# Nanobody mutations against a DUF2087 domain-containing protein

Target, a DUF2087 domain-containing protein from a Gammaproteobacteria bacterium: MDRTATEGILRRLLKGGRMRRLPRSRKDTEVFLAIAALSFHPRGILAEADINEHLTEWLEPFASIDHVTLRRCLVDHGMLLRDAAGNNYRANQAVISKAIEPDVRSLLPGDILDALERERAERKRATGQAERDVS

Starting nanobody, numbered sequentially along the chain: QVQLVQSGGGLVQAGGSLRLSCAASVRIDSLYFMGWYRQAPGKQRELVADIYRGDITDYADSGKGRFTISRDNAKNTVYLQMNRLKPEDTAVYYCHADESPSLDGIAWGQGTQVTVSS

Backbone model:
Amino acid sequence: MDRTATEGILRRLLKGGRMRRLPRSRKDTEVFLAIAALSFHPRGILAEADINEHLTEWLEPFASIDHVTLRRCLVDHGMLLRDAAGNNYRANQAVISKAIEPDVRSLLPGDILDALERERAERKRATGQAERDVS
Amino acid sequence: QVQLVQSGGGLVQAGGSLRLSCAASVRIDSLYFMGWYRQAPGKQRELVADIYRGDITDYADSGKGRFTISRDNAKNTVYLQMNRLKPEDTAVYYCHADESPSLDGIAWGQGTQVTVSS
Repeated sequence: MDRTATEGILRRLLKGGRMRRLPRSRKDTEVFLAIAALSFHPRGILAEADINEHLTEWLEPFASIDHVTLRRCLVDHGMLLRDAAGNNYRANQAVISKAIEPDVRSLLPGDILDALERERAERKRATGQAERDVS
Repeated sequence: QVQLVQSGGGLVQAGGSLRLSCAASVRIDSLYFMGWYRQAPGKQRELVADIYRGDITDYADSGKGRFTISRDNAKNTVYLQMNRLKPEDTAVYYCHADESPSLDGIAWGQGTQVTVSS
């Protein structure tokens, strides 16, 4: 999926504000998980604590999703590889590349949410100005 | 278990080039991925370049445009060509590989020092 199409999906997922759960559809879930996994680039092999810290920080601007749930879904979908003990993790670029193009890494869900919130605020100001002008 | 034997490396002046080699004890076309990590003093081991089954490659930003990963299936060897080397490329470089999409079978080479003088 190219950058433009991926941005469209993120805008739809964030249209109602912060995400509170993972996407409902299989396609949206795979794309979202691929974006999350791509956010680790170019970090290599990481301990579980580093994965948790990264996902917590990555989610904070745009979502109220449990980072442990996200980490498990990333592993279950093959977006992250790990050892059986859960000591070491890494992004699986082979699976990520099937879902999204590399330039998607420049899409930041927090920036997209901020843009959507600014657009909503502009519409409210325009509406409020029109109401005052009529009255 | 896959055995990895590294060669290449050494001391080079900034702007120079080196080619690192990593020979595997098994056919490399059976491996899920092979690649290179590096570790500078006081830093964590970080990705340099990976090559996956199906010729998917991945490069860290630090070496992008200067480093090229390639493989020679006939020699069971993966190469890292490093051009326009900088002092910040100084590190121990580690080859790694795994037969499966899990980290339980990951193998590491012995490491080779690359030193880039200014």

All structures and outcomes here were computed, and remain predictions untested by measurement.

## Round 1: D50E, Y52T

In the binder's CDR2, D50 formed a salt bridge with the target's R90. Y52 hydrogen-bonded to R90 and the Q93 backbone, and lay against Q93 and A94. Predicted binding after both mutations was far worse than that of the parent, the best design so far, which was kept. The variant could not be placed reliably. A longer acid and a missing ring may each have disturbed the hold on R90.

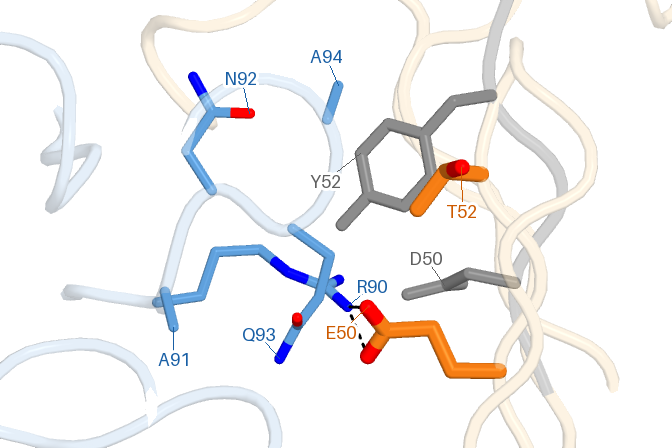
Y52T and D50E near target R90, Q93 and A94, with old side chains gray, new ones orange and target residues blue. Only one of the repeated predictions is pictured each time, with dashes for its possible hydrogen bonds; the discussion ignores those that don't recur across predictions.

## Round 2: Y59W

Y59, in CDR2, hydrogen-bonded through its backbone to the target's H41. The Y59W binder was expected to bind far less avidly than the parent and was dropped. W59 kept that bond, so the contacts did not explain the loss.

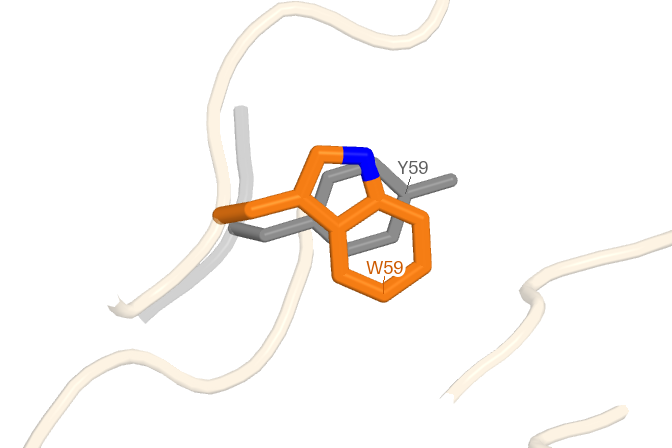
Y59W, with no target residue close enough to draw.

## Round 3: H96Q, P101L, S102T, L103V

In CDR3, H96 grazed the target's R90, P101 its L81, and S102 its L81 and R82. L103 nestled among target L81, R82, D83, N88, Y89 and R90, with a backbone-to-backbone hydrogen bond to R82. Against the parent, the set likely lost heavily on binding and was discarded. No dependable pose emerged. Valine may have been too short for the leucine's site, though it was not tested alone.

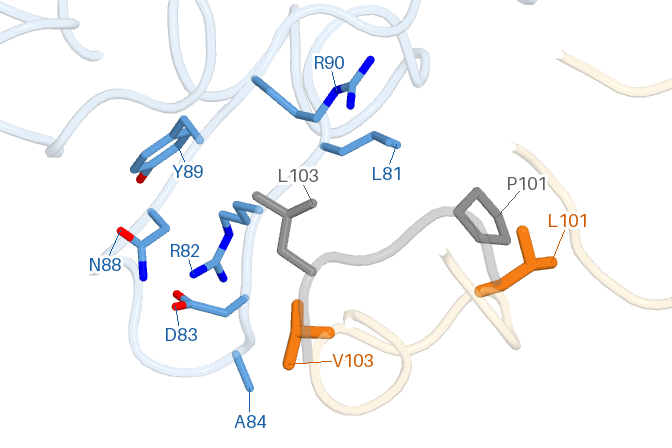
L103V and P101L, overlaid on the parent's pose, near target L81, R82, D83 and R90.

## Round 4: Y52H

This round changed only Y52, the CDR2 ring against target R90, Q93 and A94. Under Y52H, predicted affinity fell sharply, and tyrosine stayed. H52 still bonded to R90 and touched Q93, but lost A94 and the bond to the Q93 backbone. Binder P101 settled against target L81, while L103 lost its bond to target R82 and W108 left target I45. The smaller ring probably could not span the site.

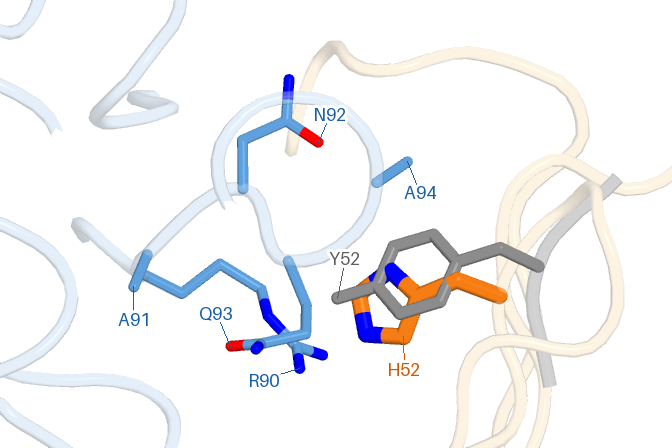
Y52H near target R90, Q93 and A94.

## Round 5: R53Q, D98L

Neither R53 in CDR2 nor D98 in CDR3 had a steady target contact. Predicted binding after these mutations was better than the parent's, and the variant became the new parent. Q53 stayed free and L98 brushed target L81. Binder D104 came near the like-charged target D83, while Y59 lost its bond to target H41 and W108 its contact with target I45. These shifts did not explain the gain, though removing an acid near hydrophobic L81 may have helped.

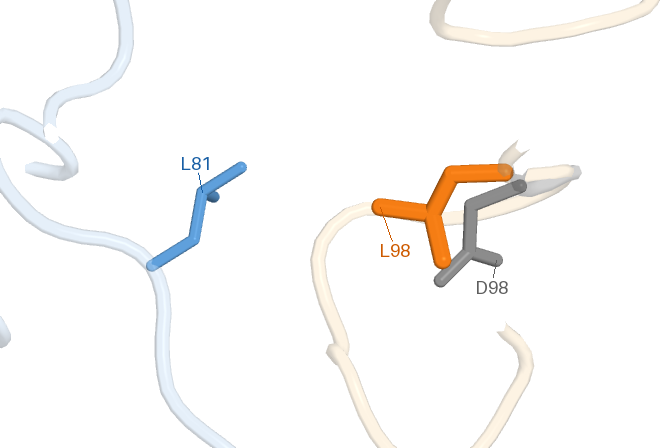
D98L beside target L81.

## Round 6: D50Y

Binder D50 supplied the salt bridge to target R90. With D50Y, the binder was expected to bind less avidly than the parent, so aspartate stayed. Y50 lay against target Q93 instead. Binder F33 gained target Q93 and A94, and Y52 gained a bond to target S97 but lost the one to R90. Binder Y32 and Y37 also loosened their hold. The new contacts apparently could not replace the charge pairing.

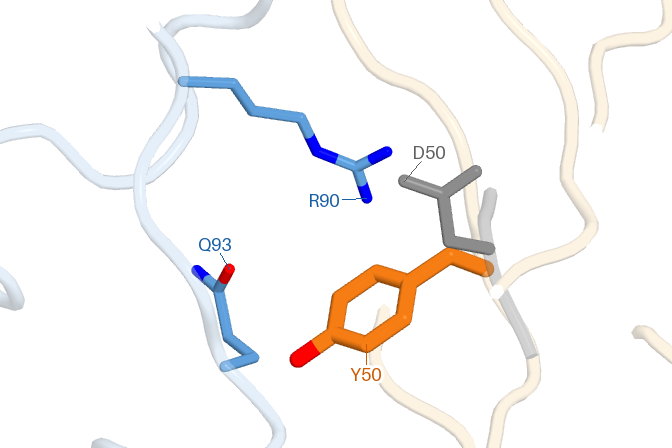
D50Y near target R90 and Q93.

## Round 7: I106M

I106, in CDR3, only skimmed the target's I45. Against the parent, I106M likely tied on binding and was not adopted. Methionine skimmed I45 too, and binder Y59 regained its bond to target H41. So peripheral a contact seemed to suit either hydrophobic side chain.

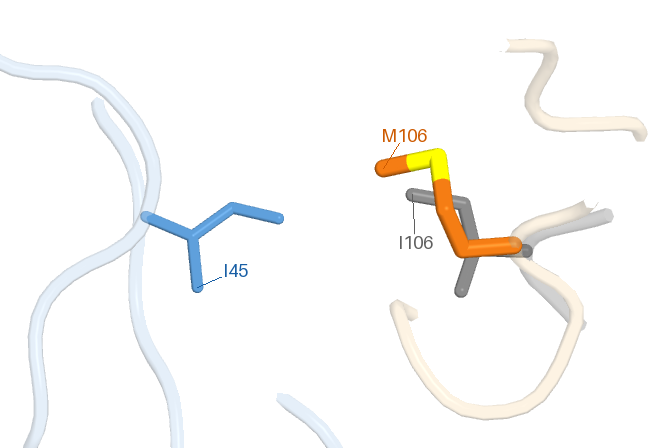
I106M beside target I45.

## Round 8: L103Y

Binder L103 occupied the site running from target L81 to R90. Under L103Y, predicted affinity moved downward, and leucine stayed. Tyrosine kept most neighbors but lost target Y89 and the backbone bond to R82. Binder D58 traded its bond to target H41 for a salt bridge with R43, which binder L47 also touched, and Y52 bonded to the target's Q93 backbone. The ring was probably too bulky to let the backbones pair.

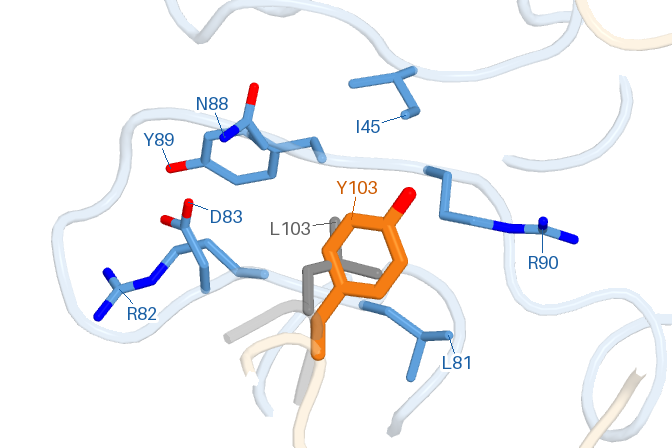
L103Y among target L81, R82, D83, N88, Y89 and R90.

## Round 9: D55G, I56L, P101L, I106M

In CDR2, D55 had no steady contact and I56 rested on target A94 and S97. In CDR3, P101 grazed target L81 and I106 grazed target I45. Predicted binding after the mutations was better than the parent's, and all four were carried forward.

G55 stayed free, L56 added target Q93, L101 pressed against L81, and M106 brushed both I45 and R90. Binder Y52, Y59 and W108 recovered their contacts with the target's Q93 backbone, H41 and I45, respectively. Fuller hydrophobic packing was a plausible cause, but no single mutation could be credited, and I106M alone had tied.

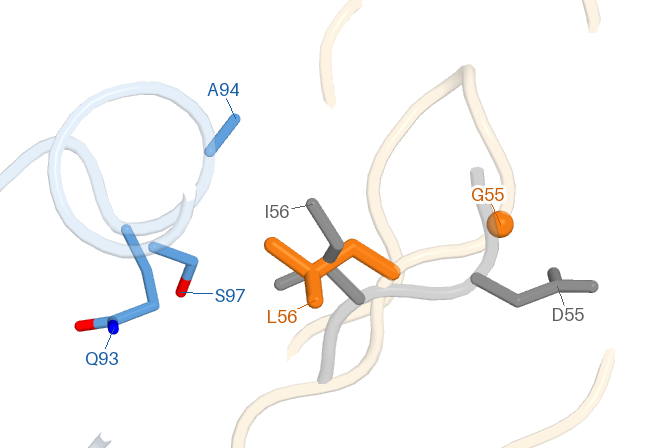
I56L and D55G, with target Q93, A94 and S97.

## Round 10: S30T

S30, in CDR1, had no lasting contact with the target. The S30T binder was expected to bind about as avidly as the parent, which was retained. T30 made no steady contact either, so its extra methyl group presumably had nothing to meet.

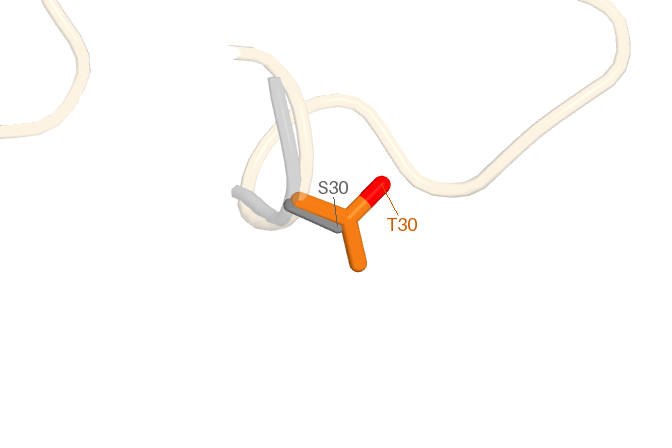
S30T, with no target residue within drawing range.

## Round 11: Y32S, D50N, L101F, D104S

Y32, in CDR1, leaned on and hydrogen-bonded to target N92. Binder D50 paired with target R90, and L101 covered target L81. D104, in CDR3, lay against target D83 and bonded to the A84 backbone. Against the parent, the set likely lost badly on binding and was rejected. Its placement was uncertain. Neutralizing D50 was one plausible cause, but the mutations could not be separated.

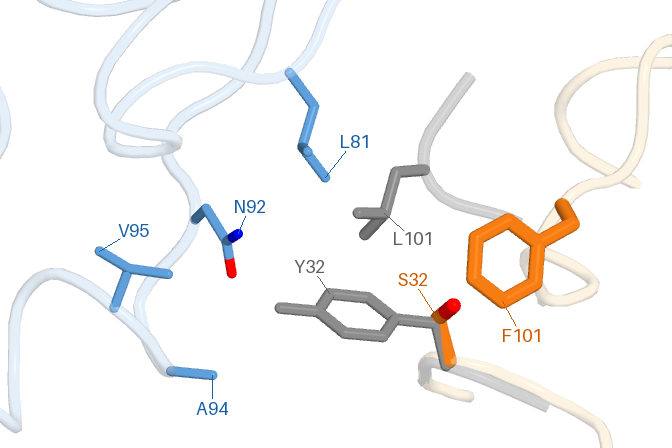
Y32S and L101F, overlaid on the parent's pose, near target L81 and N92.

## Round 12: Y32R, Y59R, L103S, D104S

Binder Y32 held target N92, Y59 bonded to target H41, and L103 and D104 gripped the target around R82 to A84. Under these mutations, predicted affinity dropped steeply, and the parent stood. No trustworthy pose was found. Serine probably left the L103 site underfilled, although any of the other changes could have contributed.

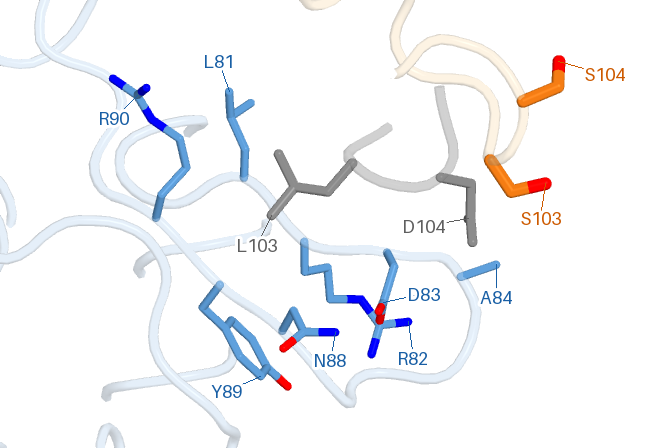
L103S and D104S, overlaid on the parent's pose, near target R82, D83, A84 and R90.

## Round 13: D58T

D58, in CDR2, hydrogen-bonded to target H41 and touched Q93. Predicted binding after D58T was on par with the parent's, and the mutation was not kept. T58 touched both residues without the bond. Binder L47 gained target G44 and K64 neared the like-charged target R105, while L56 left target A94 and A60 left target P42. The hydrogen bond therefore seemed dispensable.

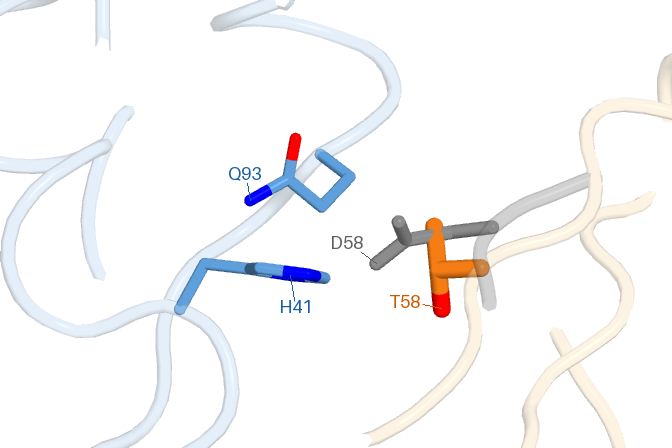
D58T near target H41 and Q93.

## Round 14: Y32M, Y52L, S102Q, D104Q

Binder Y32 bonded to target N92, and Y52 to target R90 and Q93. S102 skimmed target R82, D83 and A84, and D104 bonded to the A84 backbone. The mutated binder was expected to bind far less avidly than the parent and was set aside. It had no reliable pose. Losing both tyrosines' rings and hydroxyls may have been responsible, in keeping with Y52H.

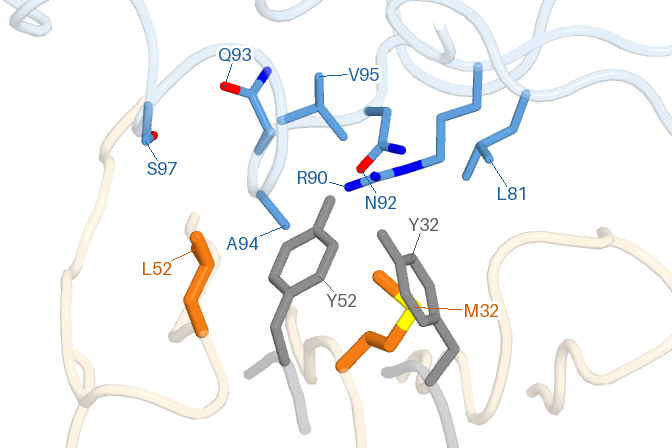
Y52L and Y32M near target R90, N92, Q93 and A94.

## Round 15: F33Y, Y52F, D58G, Y59F

F33, in CDR1, lay against target R90, to which binder Y52 also bonded. Binder D58 and Y59 both bonded to target H41. Against the parent, the combination likely lost on binding by a wide margin and was abandoned. The complex could not be modelled with confidence. Phenylalanine lacks Y52's hydrogen-bonding hydroxyl, a possible cause that this set did not isolate.

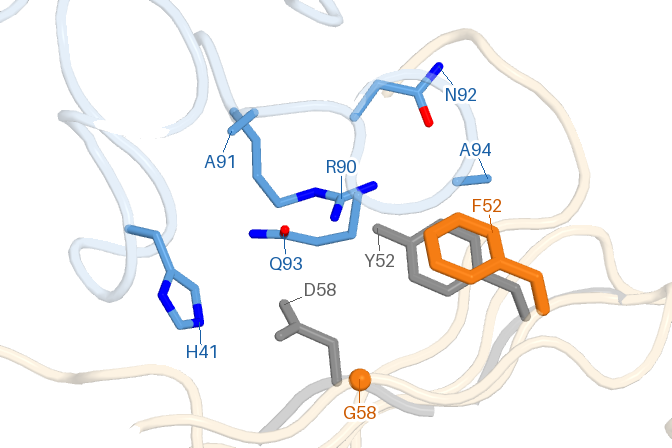
Y52F and D58G near target H41, R90 and Q93.

## Round 16: L103Q

Binder L103 still sat between target L81 and R90, its backbone paired with R82. Under L103Q, predicted affinity moved far downward, and leucine was retained. This single change left no credible pose. Glutamine is close to leucine in size but polar, which suggested that the site needed a hydrophobic side chain as well as a good fit.

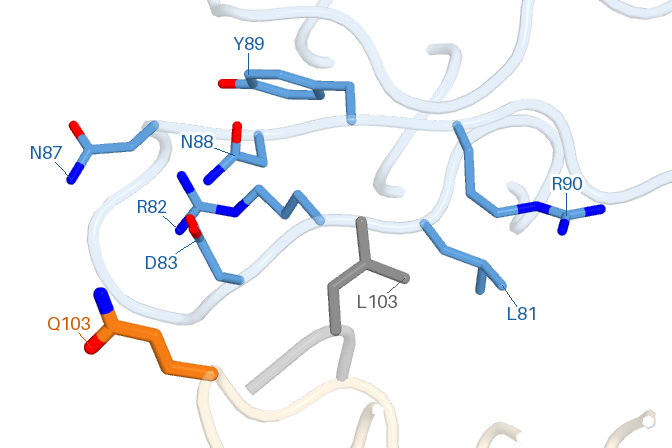
L103Q, overlaid on the parent's pose, among target L81, R82, D83, N88, Y89 and R90.

## Round 17: L56E, M106L

Binder L56 covered target Q93, A94 and S97, while M106 brushed target I45 and R90. Predicted binding after the pair was far worse than the parent's, and neither was kept. E56 only grazed S97, and L106 only I45. Binder Y52 lost target A94 and its bond to the Q93 backbone, and L47 replaced Y37 against target G44. A charge probably suited the surface around A94 poorly, though M106L may have shared the blame.

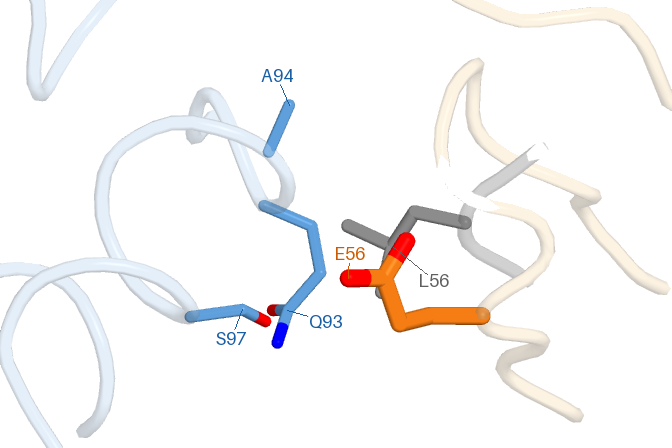
L56E near target Q93, A94 and S97.

## Round 18: S100G

S100, in CDR3, made no steady target contact. The S100G binder was expected to bind more avidly than the parent and replaced it. G100 made no steady contact either, but binder Y32 now reached target L81. Glycine's backbone freedom may have let the loops settle more closely.

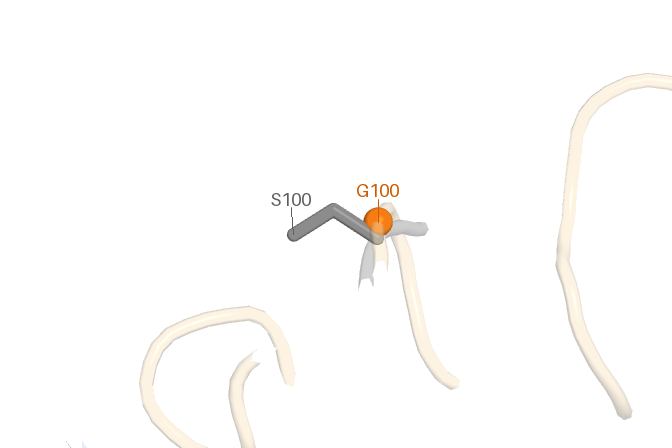
S100G, with no target residue near enough to show.

## The best design

The round 18 variant was the best overall, carrying R53Q, D55G, I56L, D98L, S100G, P101L and I106M. Its interface was modelled confidently, and its predicted binding was far better than the starting design's.

Final sequence: QVQLVQSGGGLVQAGGSLRLSCAASVRIDSLYFMGWYRQAPGKQRELVADIYQGGLTDYADSGKGRFTISRDNAKNTVYLQMNRLKPEDTAVYYCHALEGLSLDGMAWGQGTQVTVSS

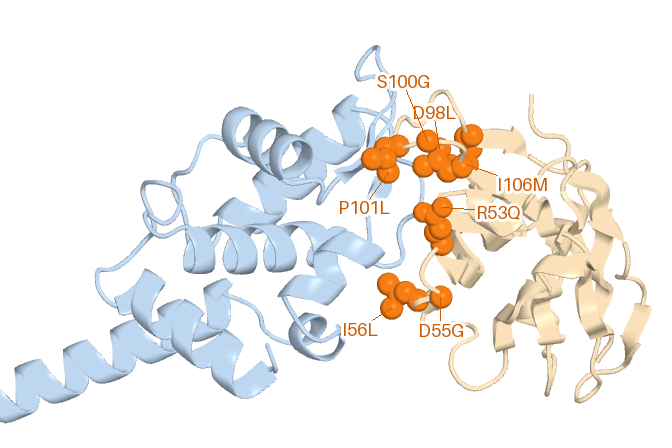
The final complex, with the target pale blue, the binder pale orange and side chains that differ from the start as orange spheres.

## What this target wants

The predictions favored a binder built around the target's R90, with D50 supplying the opposite charge, Y52 a hydrogen bond and a ring reaching Q93 and A94, and F33 aromatic packing. They also favored leucine at binder position 103, filling the neighboring site while its backbone paired with target R82.

Around that core, the best model had hydrophobic L56 on target Q93 and A94, L101 on target L81, and Y32 spanning target L81 and N92. Binder D104 bonded to the target's A84 backbone. From the framework, Y37 and W108 met target G44 and I45, A60 met P42, and D61 paired with R105, though these framework residues were never varied.

Predicted gains came from changes at the edges, including leucines at binder positions 56, 98 and 101 and glycines at 55 and 100, of which only S100G was isolated. S30T, D58T and I106M were tolerated. The predictions argued against replacing D50 or Y52, putting a bulky or polar residue at 103, using tryptophan at 59 and, less certainly, placing an acid at 56.